Notebook: point mutations in a minibinder against NADP-dependent oxidoreductase domain-containing protein 1

Target, NADP-dependent oxidoreductase domain-containing protein 1 from Otophysi (possibly one domain of it): MLENLNSLGFEAGLTEDEEECVCLRSRSVGLTVSGCAHAVFVCQLFSSLRKKSIFISENGSSSKTQHCVGILGGGNMGKQLAMVLLRVSSLEPRDINISTKRPETLEEITKMGIECYCDNIRLAKWADVLFLCVLPSHISQVCADLRSHLPTRCLVYSFPSAVPLNRLAVLLDHRFIIKPRYTFVSCGDVTKIWNLYSEVTAALRDNDVLAALVPLSMGGGLSLDKSWVSAVLYSLLNMCTAEKLGSHMALQLLNEMFKTRITGSNTFTVQSFVNSSSASALINSDE

Starting minibinder, the first reference: MSEEIEEIEEEFDKQLDNLDEDDDEDEVIKLIQLIYKQFKANGGKPDDSLFIKLVEKLLSQGRLFLAIIVLLGWYFIVSLFEPNNDDDDDDE

Modelled complex:
């Protein structure tokens, strides 16, 4: 009924309570779609970086072609993310592990080849990128479990929750964290694009949905804080440092990743990151 | 090219010409939204001409961080828009 407001012509317009419920569901779906889309994009950027890093290394310093992706949490968010990663990115099932309390409930995902288990510490030690897909009520315990077990190279990617980034960093004793901040800037008709699909993979094939997910200029009543873009760029550079590449080579790799979209110009220089004070404050580490 | 697309491009060019280096990010966001309108009006087919104009304008103004954000937004669309051309092994 709610997804088809014009059905039957018996339309007795939605009450204020019913309109609020539709809006709240649209926001929840929009956060799931946006979170998965932006996470997939980050994984695609890292895949591109990894491929170029292997090519330059020549020593076979890494035998694997992809980063190890850990999903902590097997609820709706974790399942949708796993499905999107397999359908949209170049990750293969062997590149993804899930840790959840009841891994037996993930039978469809296990059949696709993703290893599912109940061991958050095993996941943390294995992952190069760790997605935190747990309920807010569980975040403190999960952080306590992970504390002292996260490799310094591991990027922690946390989805929207009540826990601020600075508190999350303290709880994990870990600095390498991306936590996107989404804000609802409107409700009503613009949010209906989130209700068109039940699966994130299907939503991402719709051009209107895809256009509403563009960072900085999101639609659908959602906005993404621009600090996410800075955090992603510095995460790419930090991954290059972990691969033992110098800052000059890291900048070269970034420019090669984007060069096909700007004719005749380099887009990234050392000055790009010196002049970006907000981005440098998010990721700077003392090495 | 449809009449709608021409109207969007005319409005884009007008707003781009009026973009001042001291303008806040909201004016850049309006230009990005016009690019989105063109993307939708063109059936979701990627056309990077307006993105390139915006990036070059921002670079000419010394606004490198915003130019980078616009580039990432475009790369986001391109990387997700063409999801699976390799599954076109037909059953012939």
């Amino acid at each position: 009924m709610l997804e088809n407001l014009n059905s039957l012509g018996f339309e007795a317009g939605l009450t204020e309570d019913e309109e609020e419920c539709v809006c709240l569901r649209s926001r929840s779906v929009g956060l799931t779609v946006s979170g998965c889309a932006h996470a997939v994009f980050v994984c695609q950027l890292f895949s591109s970086l990894r491929k170029k890093s292997i090519f330059i290394s020549e020593n076979g310093s890494s035998s694997k072609t992809q980063h190890c992706v850990g999903i902590l949490g097997g609820g709706n968010m974790g399942k949708q993310l796993a499905m999107v990663l397999l359908r949209v990115s170049s990750l293969e099932p062997r590149d993804i592990n899930i840790s959840t309390k009841r891994p037996e409930t993930l039978e469809e995902i296990t059949k696709m080849g993703i290893e599912c288990y109940c061991d958050n510490i095993r996941l943390a030690k294995w992952a190069d990128v760790l997605f935190l897909c747990v309920l807010p009520s569980h975040i403190s315990q999960v952080c306590a479990d992970l504390r002292s077990h996260l490799p310094t190279r591991c990027l922690v990617y946390s989805f929207p929750s009540a826990v601020p980034l600075n508190r999350l960093a303290v709880l994990l004793d870990h600095r390498f964290i991306i936590k996107p901040r989404y804000t609802f800037v409107s409700c009503g008709d613009v949010t209906k694009i989130w209700n068109l699909y039940s699966e994130v993979t299907a939503a991402l094939r719709d051009n209107d949905v895809l256009a509403a997910l563009v960072p900085l200029s999101m639609g659908g009543g959602l906005s993404l804080d621009k600090s996410w873009v800075s955090a992603v760029l510095y995460s790419l550079l930090n991954m290059c440092t972990a691969e033992k590449l110098g800052s000059h080579m890291a900048l070269q790799l970034l420019n090669e990743m984007f060069k096909t979209r700007i004719t005749g110009s380099n887009t990234f220089t050392v000055q790009s990151f010196v002049n970006s004070s907000s981005a440098s404050a998010l990721i700077n580490s003392d090495e | 090219m449809s009449e709608e697309i021409e109207e969007i491009e005319e409005e884009f060019d007008k707003q781009l010409d009026n973009l001042d280096e001291d303008d806040d990010e909201d004016e850049v966001i309006k230009l990005i939204q016009l690019i989105y309108k063109q993307f939708k009006a063109n059936g979701g087919k990627p056309d990077d001409s307006l993105f390139i104009k915006l990036v070059e304008k921002l670079l000419s103004q010394g606004r490198l961080f915003l130019a980078i954000i616009v580039l990432l937004g475009w790369y986001f669309i391109v990387s997700l828009f063409e999801p699976n051309n390799d599954d076109d092994d037909d059953d012939e």

Every structure and every binding outcome below was computed, not measured, so experiments might disagree.

1. The first variant was E25D + Y36F, both on the binder's helix 2. Predicted binding with E25D + Y36F held at about the reference level. Binder E25 had packed on target K226 and formed a salt bridge with it; D25 kept the salt bridge but not the packing. Y36 had packed on target A211, and F36 packed on V214 instead. The likely reason for the small effect is that the acid kept its charge and the ring stayed aromatic. The reference was unchanged.

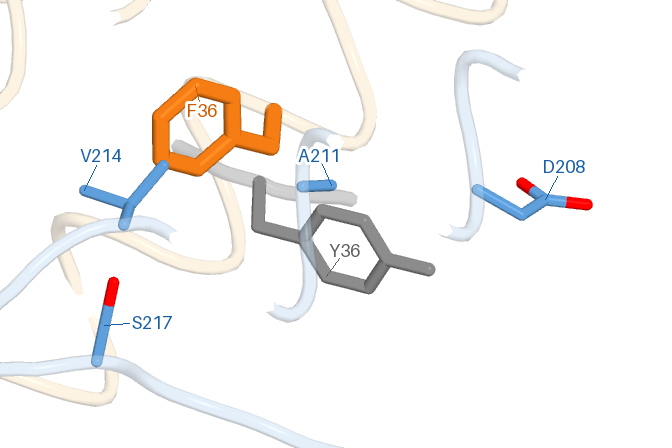
Close-up of Y36F, with the old side chain in gray, the new one in orange and target residues D208, A211, V214 and S217 in blue. Only one of the repeated predictions is pictured each time, with dashes for its possible hydrogen bonds; the text counts only contacts that most of the models share.

2. The next variant was E25A + V55A, on binder helices 2 and 3. In the E25A + V55A variant, the interaction with the target was predicted to be weakened. E25 had its salt bridge and packing on target K226, and V55 had packed on target I262. Neither alanine was placed with any confidence in the model. Alanine has no charge to offer a lysine and little surface to offer an isoleucine, which probably contributed, but the pair was tried together and the loss cannot be divided between them. The reference was kept.

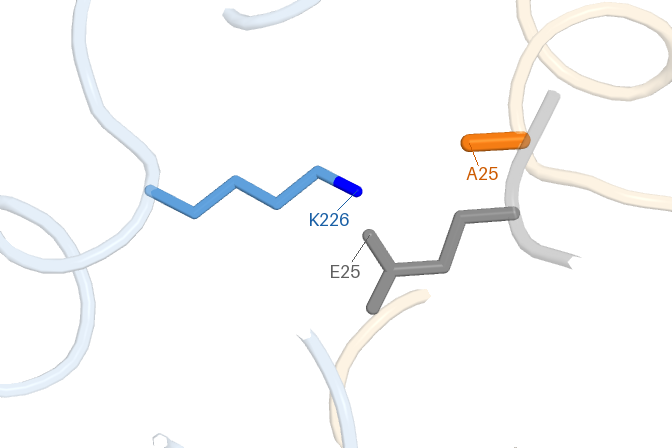
Close-up of E25A, with target residue K226.

3. L72P changed a residue on binder helix 4. Once L72P was in the sequence, predicted affinity was far lower. L72 had packed on target F41, V229 and F258, a greasy patch well suited to leucine. P72 could not be placed confidently, and those contacts went with it. Proline is a poor fit inside a helix, so the damage probably reached beyond this one side chain. The variant was dropped.

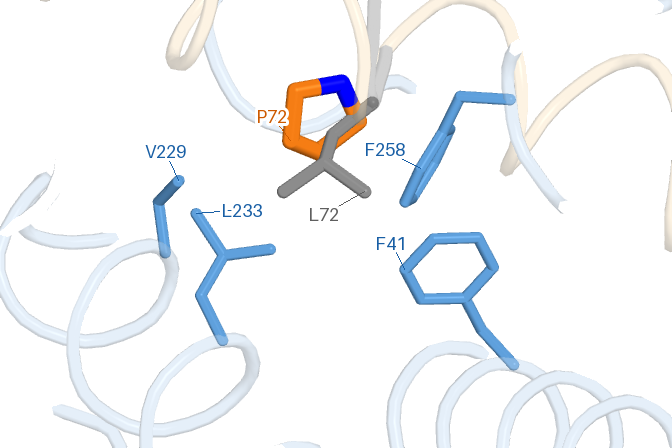
Close-up of L72P, with target residues F41, V229, L233 and F258.

4. S79M, also on binder helix 4, replaced a small polar residue with a long, flexible one. Engineered into the reference, the S79M mutation was predicted to preserve binding to the target, with no real change. S79 had only grazed target F41 and Q44, whereas M79 packed on both and on L45. The fuller contact did not translate into a predicted gain, and the contacts do not say why. The reference stayed in place.

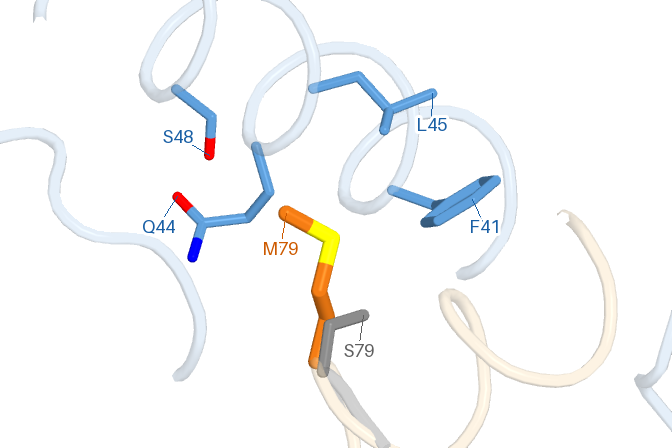
Close-up of S79M, with target residues F41, Q44, L45 and S48.

5. L80M was one position further along binder helix 4. Predicted change in binding for L80M: increase. L80 had packed on target L210 alone; M80 packed on L210 and also on V40, F41 and V88. Methionine's longer, flexible side chain probably let it reach more of this nonpolar surface. Some packing was lost elsewhere, from binder E25 on K226, I29 on L216 and I68 on L233, without cancelling the gain. L80M was carried forward, and this variant became the reference.

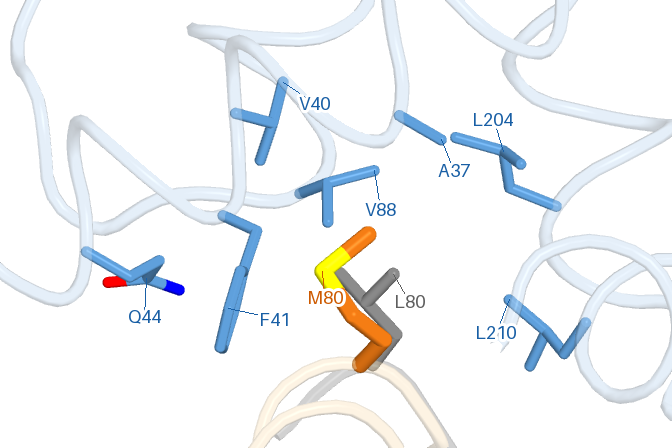
Close-up of L80M, with target residues A37, V40, F41, Q44, V88, L204 and L210.

6. L64F enlarged a side chain near the start of binder helix 4. Predicted binding with L64F held, about level with the reference. L64 had made only slight contact with target S272, and F64 packed on it properly. Binder Y36, I68 and F76 each picked up a contact, while F81 lost its packing on N207. A small polar serine probably offers a large aromatic ring little to gain from. The reference was kept.

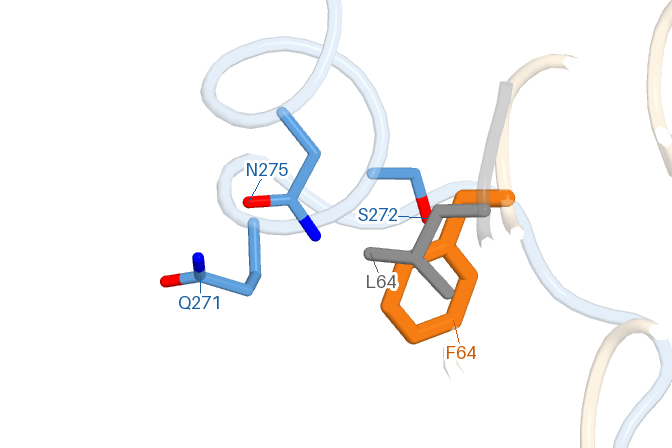
Close-up of L64F, with target residues Q271, S272 and N275.

7. P83L + N84R changed two neighbours toward the end of binder helix 4, neither of which had a steady target contact. In the P83L + N84R variant, the interaction with the target was predicted to be strengthened. L83 packed on target Q44, V88 and S89. The side chain of R84 hydrogen-bonded to the backbone of L204 and R205 and to N207, and also packed on R205; its own backbone bonded to R205 as well. Two idle positions had become working ones, which probably explains the gain, though the share of each is unknown. M80 lost its packing on V40. Both mutations were carried forward.

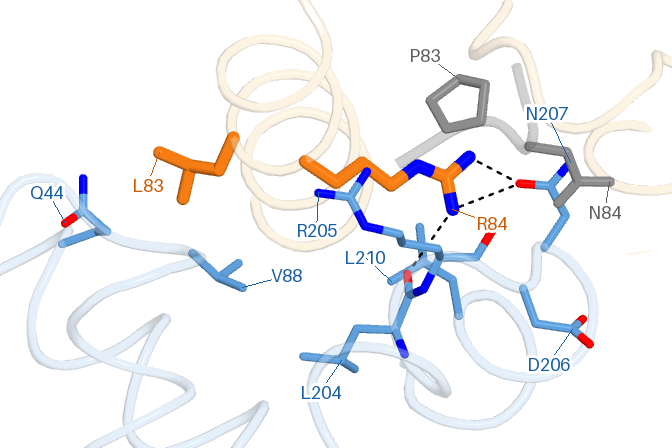
Close-up of N84R and P83L, the old binder laid onto the new pose, with target residues Q44, V88, L204, R205, D206, N207 and L210.

8. M80L + R84N returned two helix 4 positions to their starting residues while leaving L83 in place. Once M80L + R84N was in the sequence, predicted affinity was lower. Residue 80 packed on target L210 either way. N84 kept packing on R205 and a hydrogen bond to the backbone of L204, but lost the bonds to R205 and N207. The shorter asparagine probably could not cover what arginine had covered, although the leucine may have contributed too. The reference kept M80 and R84.

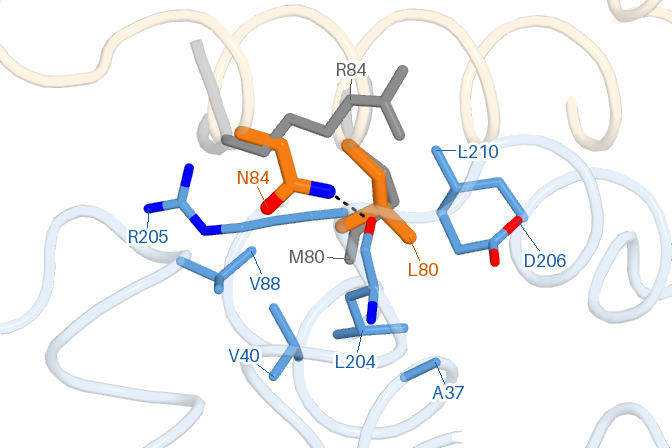
Close-up of R84N and M80L, with target residues A37, V40, V88, L204, R205, D206 and L210.

9. L59I was a swap between two similar nonpolar residues on binder helix 3. Engineered into the reference, the L59I mutation was predicted to preserve binding to the target, with no clear shift. L59 had packed on target N266, and I59 packed on F268 instead. Elsewhere, the salt bridge between binder D87 and target R205 was lost. Size and greasiness barely changed, which probably accounts for the flat result. The reference was unchanged.

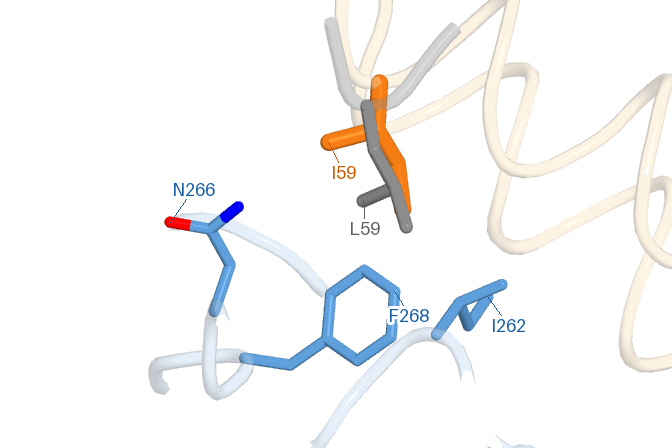
Close-up of L59I, with target residues I262, N266 and F268.

10. I68Y put an aromatic residue with a hydroxyl on binder helix 4. Predicted change in binding for I68Y: increase. I68 had packed on target L233 and F268. Y68 kept both, added packing on T267 and S272, and hydrogen-bonded to S272 and to the backbone of T267. Tyrosine probably suited this spot because it can pack against nonpolar residues and bond to polar ones at once. I68Y was carried forward into a new reference.

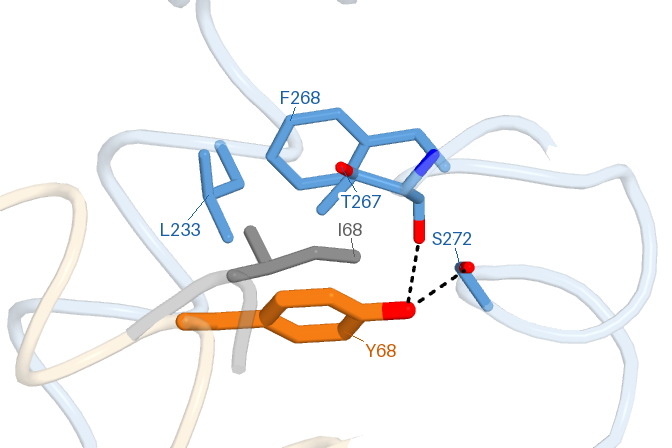
Close-up of I68Y, with target residues L233, T267, F268 and S272.

11. Y75E + S79T changed two more positions on binder helix 4. Predicted binding with Y75E + S79T improved. Y75 had packed on target F41, L45 and F258; E75 kept F41 and F258 but lost L45. S79 had packed on F41, and T79 packed on F41 and Q44. Binder M80 also regained its packing on V40. An acid facing two phenylalanines is not an obvious improvement, and the contacts do not settle which mutation helped. Both were carried forward.

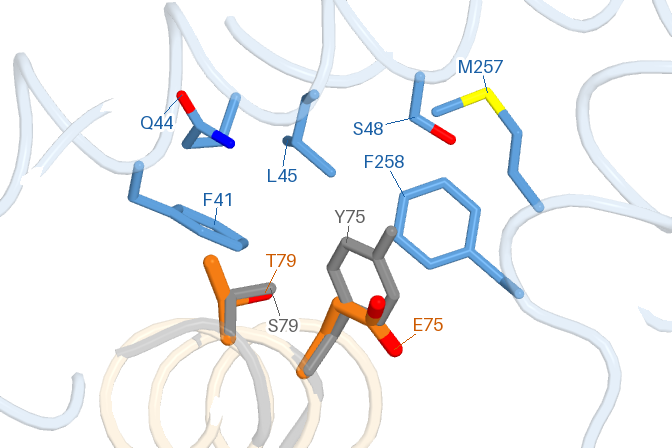
Close-up of Y75E and S79T, with target residues F41, Q44, L45, S48, M257 and F258.

12. E25Q + E56D altered acids on binder helices 2 and 3. In the E25Q + E56D variant, the interaction with the target was predicted to be preserved, close to the reference. E25 had packed on target K226 and formed a salt bridge with it; Q25 made a hydrogen bond to the same lysine. E56 had packed on I262, and D56 had no steady contact. Binder I52 and V55 also lost their packing, on R261 and I262. Glutamine's polar side chain probably made up for much of the lost charge. The reference was kept.

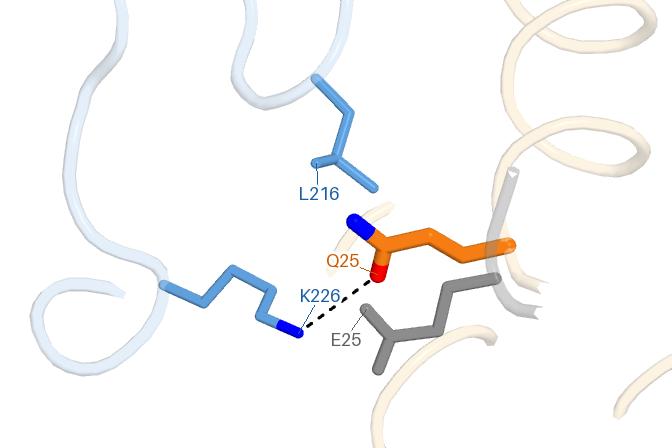
Close-up of E25Q, with target residues L216 and K226.

13. K40V + F81V placed valines on binder helices 2 and 4. Once K40V + F81V was in the sequence, predicted affinity was higher. K40 had packed on target D208 and A211; V40 packed on N207 and D208. F81 had no steady contact, and V81 only grazed L210. Binder E56 lost its packing on I262, and F76 lost its packing on L210. Nothing in these contacts clearly explains the gain, particularly as a lysine beside an aspartate looks favorable on charge. Both mutations were carried forward.

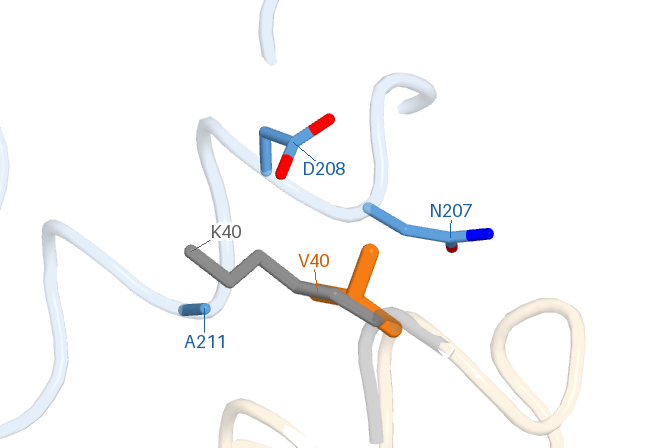
Close-up of K40V, with target residues N207, D208 and A211.

14. D26E + L59V changed one residue on binder helix 2 and one on helix 3. Engineered into the reference, the D26E + L59V pair was predicted to preserve binding to the target, with little change. None of the residues, old or new, had a steady contact with the target. Conservative swaps at positions that touch nothing would be expected to matter little. The reference from the K40V + F81V variant stood.

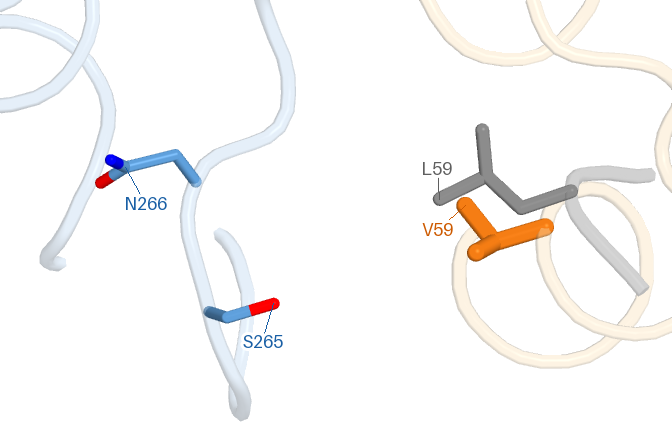
Close-up of L59V, with target residues S265 and N266.

The overall best was therefore the K40V + F81V variant, which also carried L80M, P83L, N84R, I68Y, Y75E and S79T. It was predicted to bind far better than the starting design.

Best design: MSEEIEEIEEEFDKQLDNLDEDDDEDEVIKLIQLIYKQFVANGGKPDDSLFIKLVEKLLSQGRLFLAYIVLLGWEFIVTMVELRNDDDDDDE

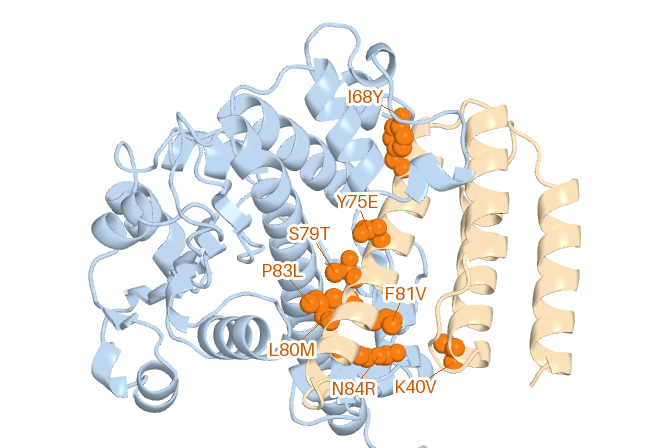
The whole final complex, with the target in pale blue, the binder in pale orange and the side chains that differ from the start as orange spheres.

What this target wants from a binder, according to the predictions, is a long helix 4 with helix 2 beside it. At the center, the models favor a nonpolar residue at position 72, against target F41, V229 and F258, and they strongly disfavor proline there. Position 80 favored methionine over leucine when tested alone, near V40 and L210. Position 68 favored tyrosine, which can pack on L233 and F268 while bonding to S272.

Toward the end of helix 4, the predictions favor leucine at 83, against Q44 and V88, with arginine at 84, bonding around R205 and N207. That pair was gained together, and the later loss with asparagine at 84 also involved position 80. Glutamate at 75 with threonine at 79, and valine at 40 with valine at 81, are likewise supported only as pairs.

On helix 2, position 25 appears to want a polar or acidic side chain for target K226: aspartate and glutamine both held, while alanine came with a loss shared with V55A. Extra bulk is no goal in itself, since S79M and L64F added contact without a predicted gain. Position 59 tolerated isoleucine, and valine alongside D26E, so it looks like a poor place to seek improvement.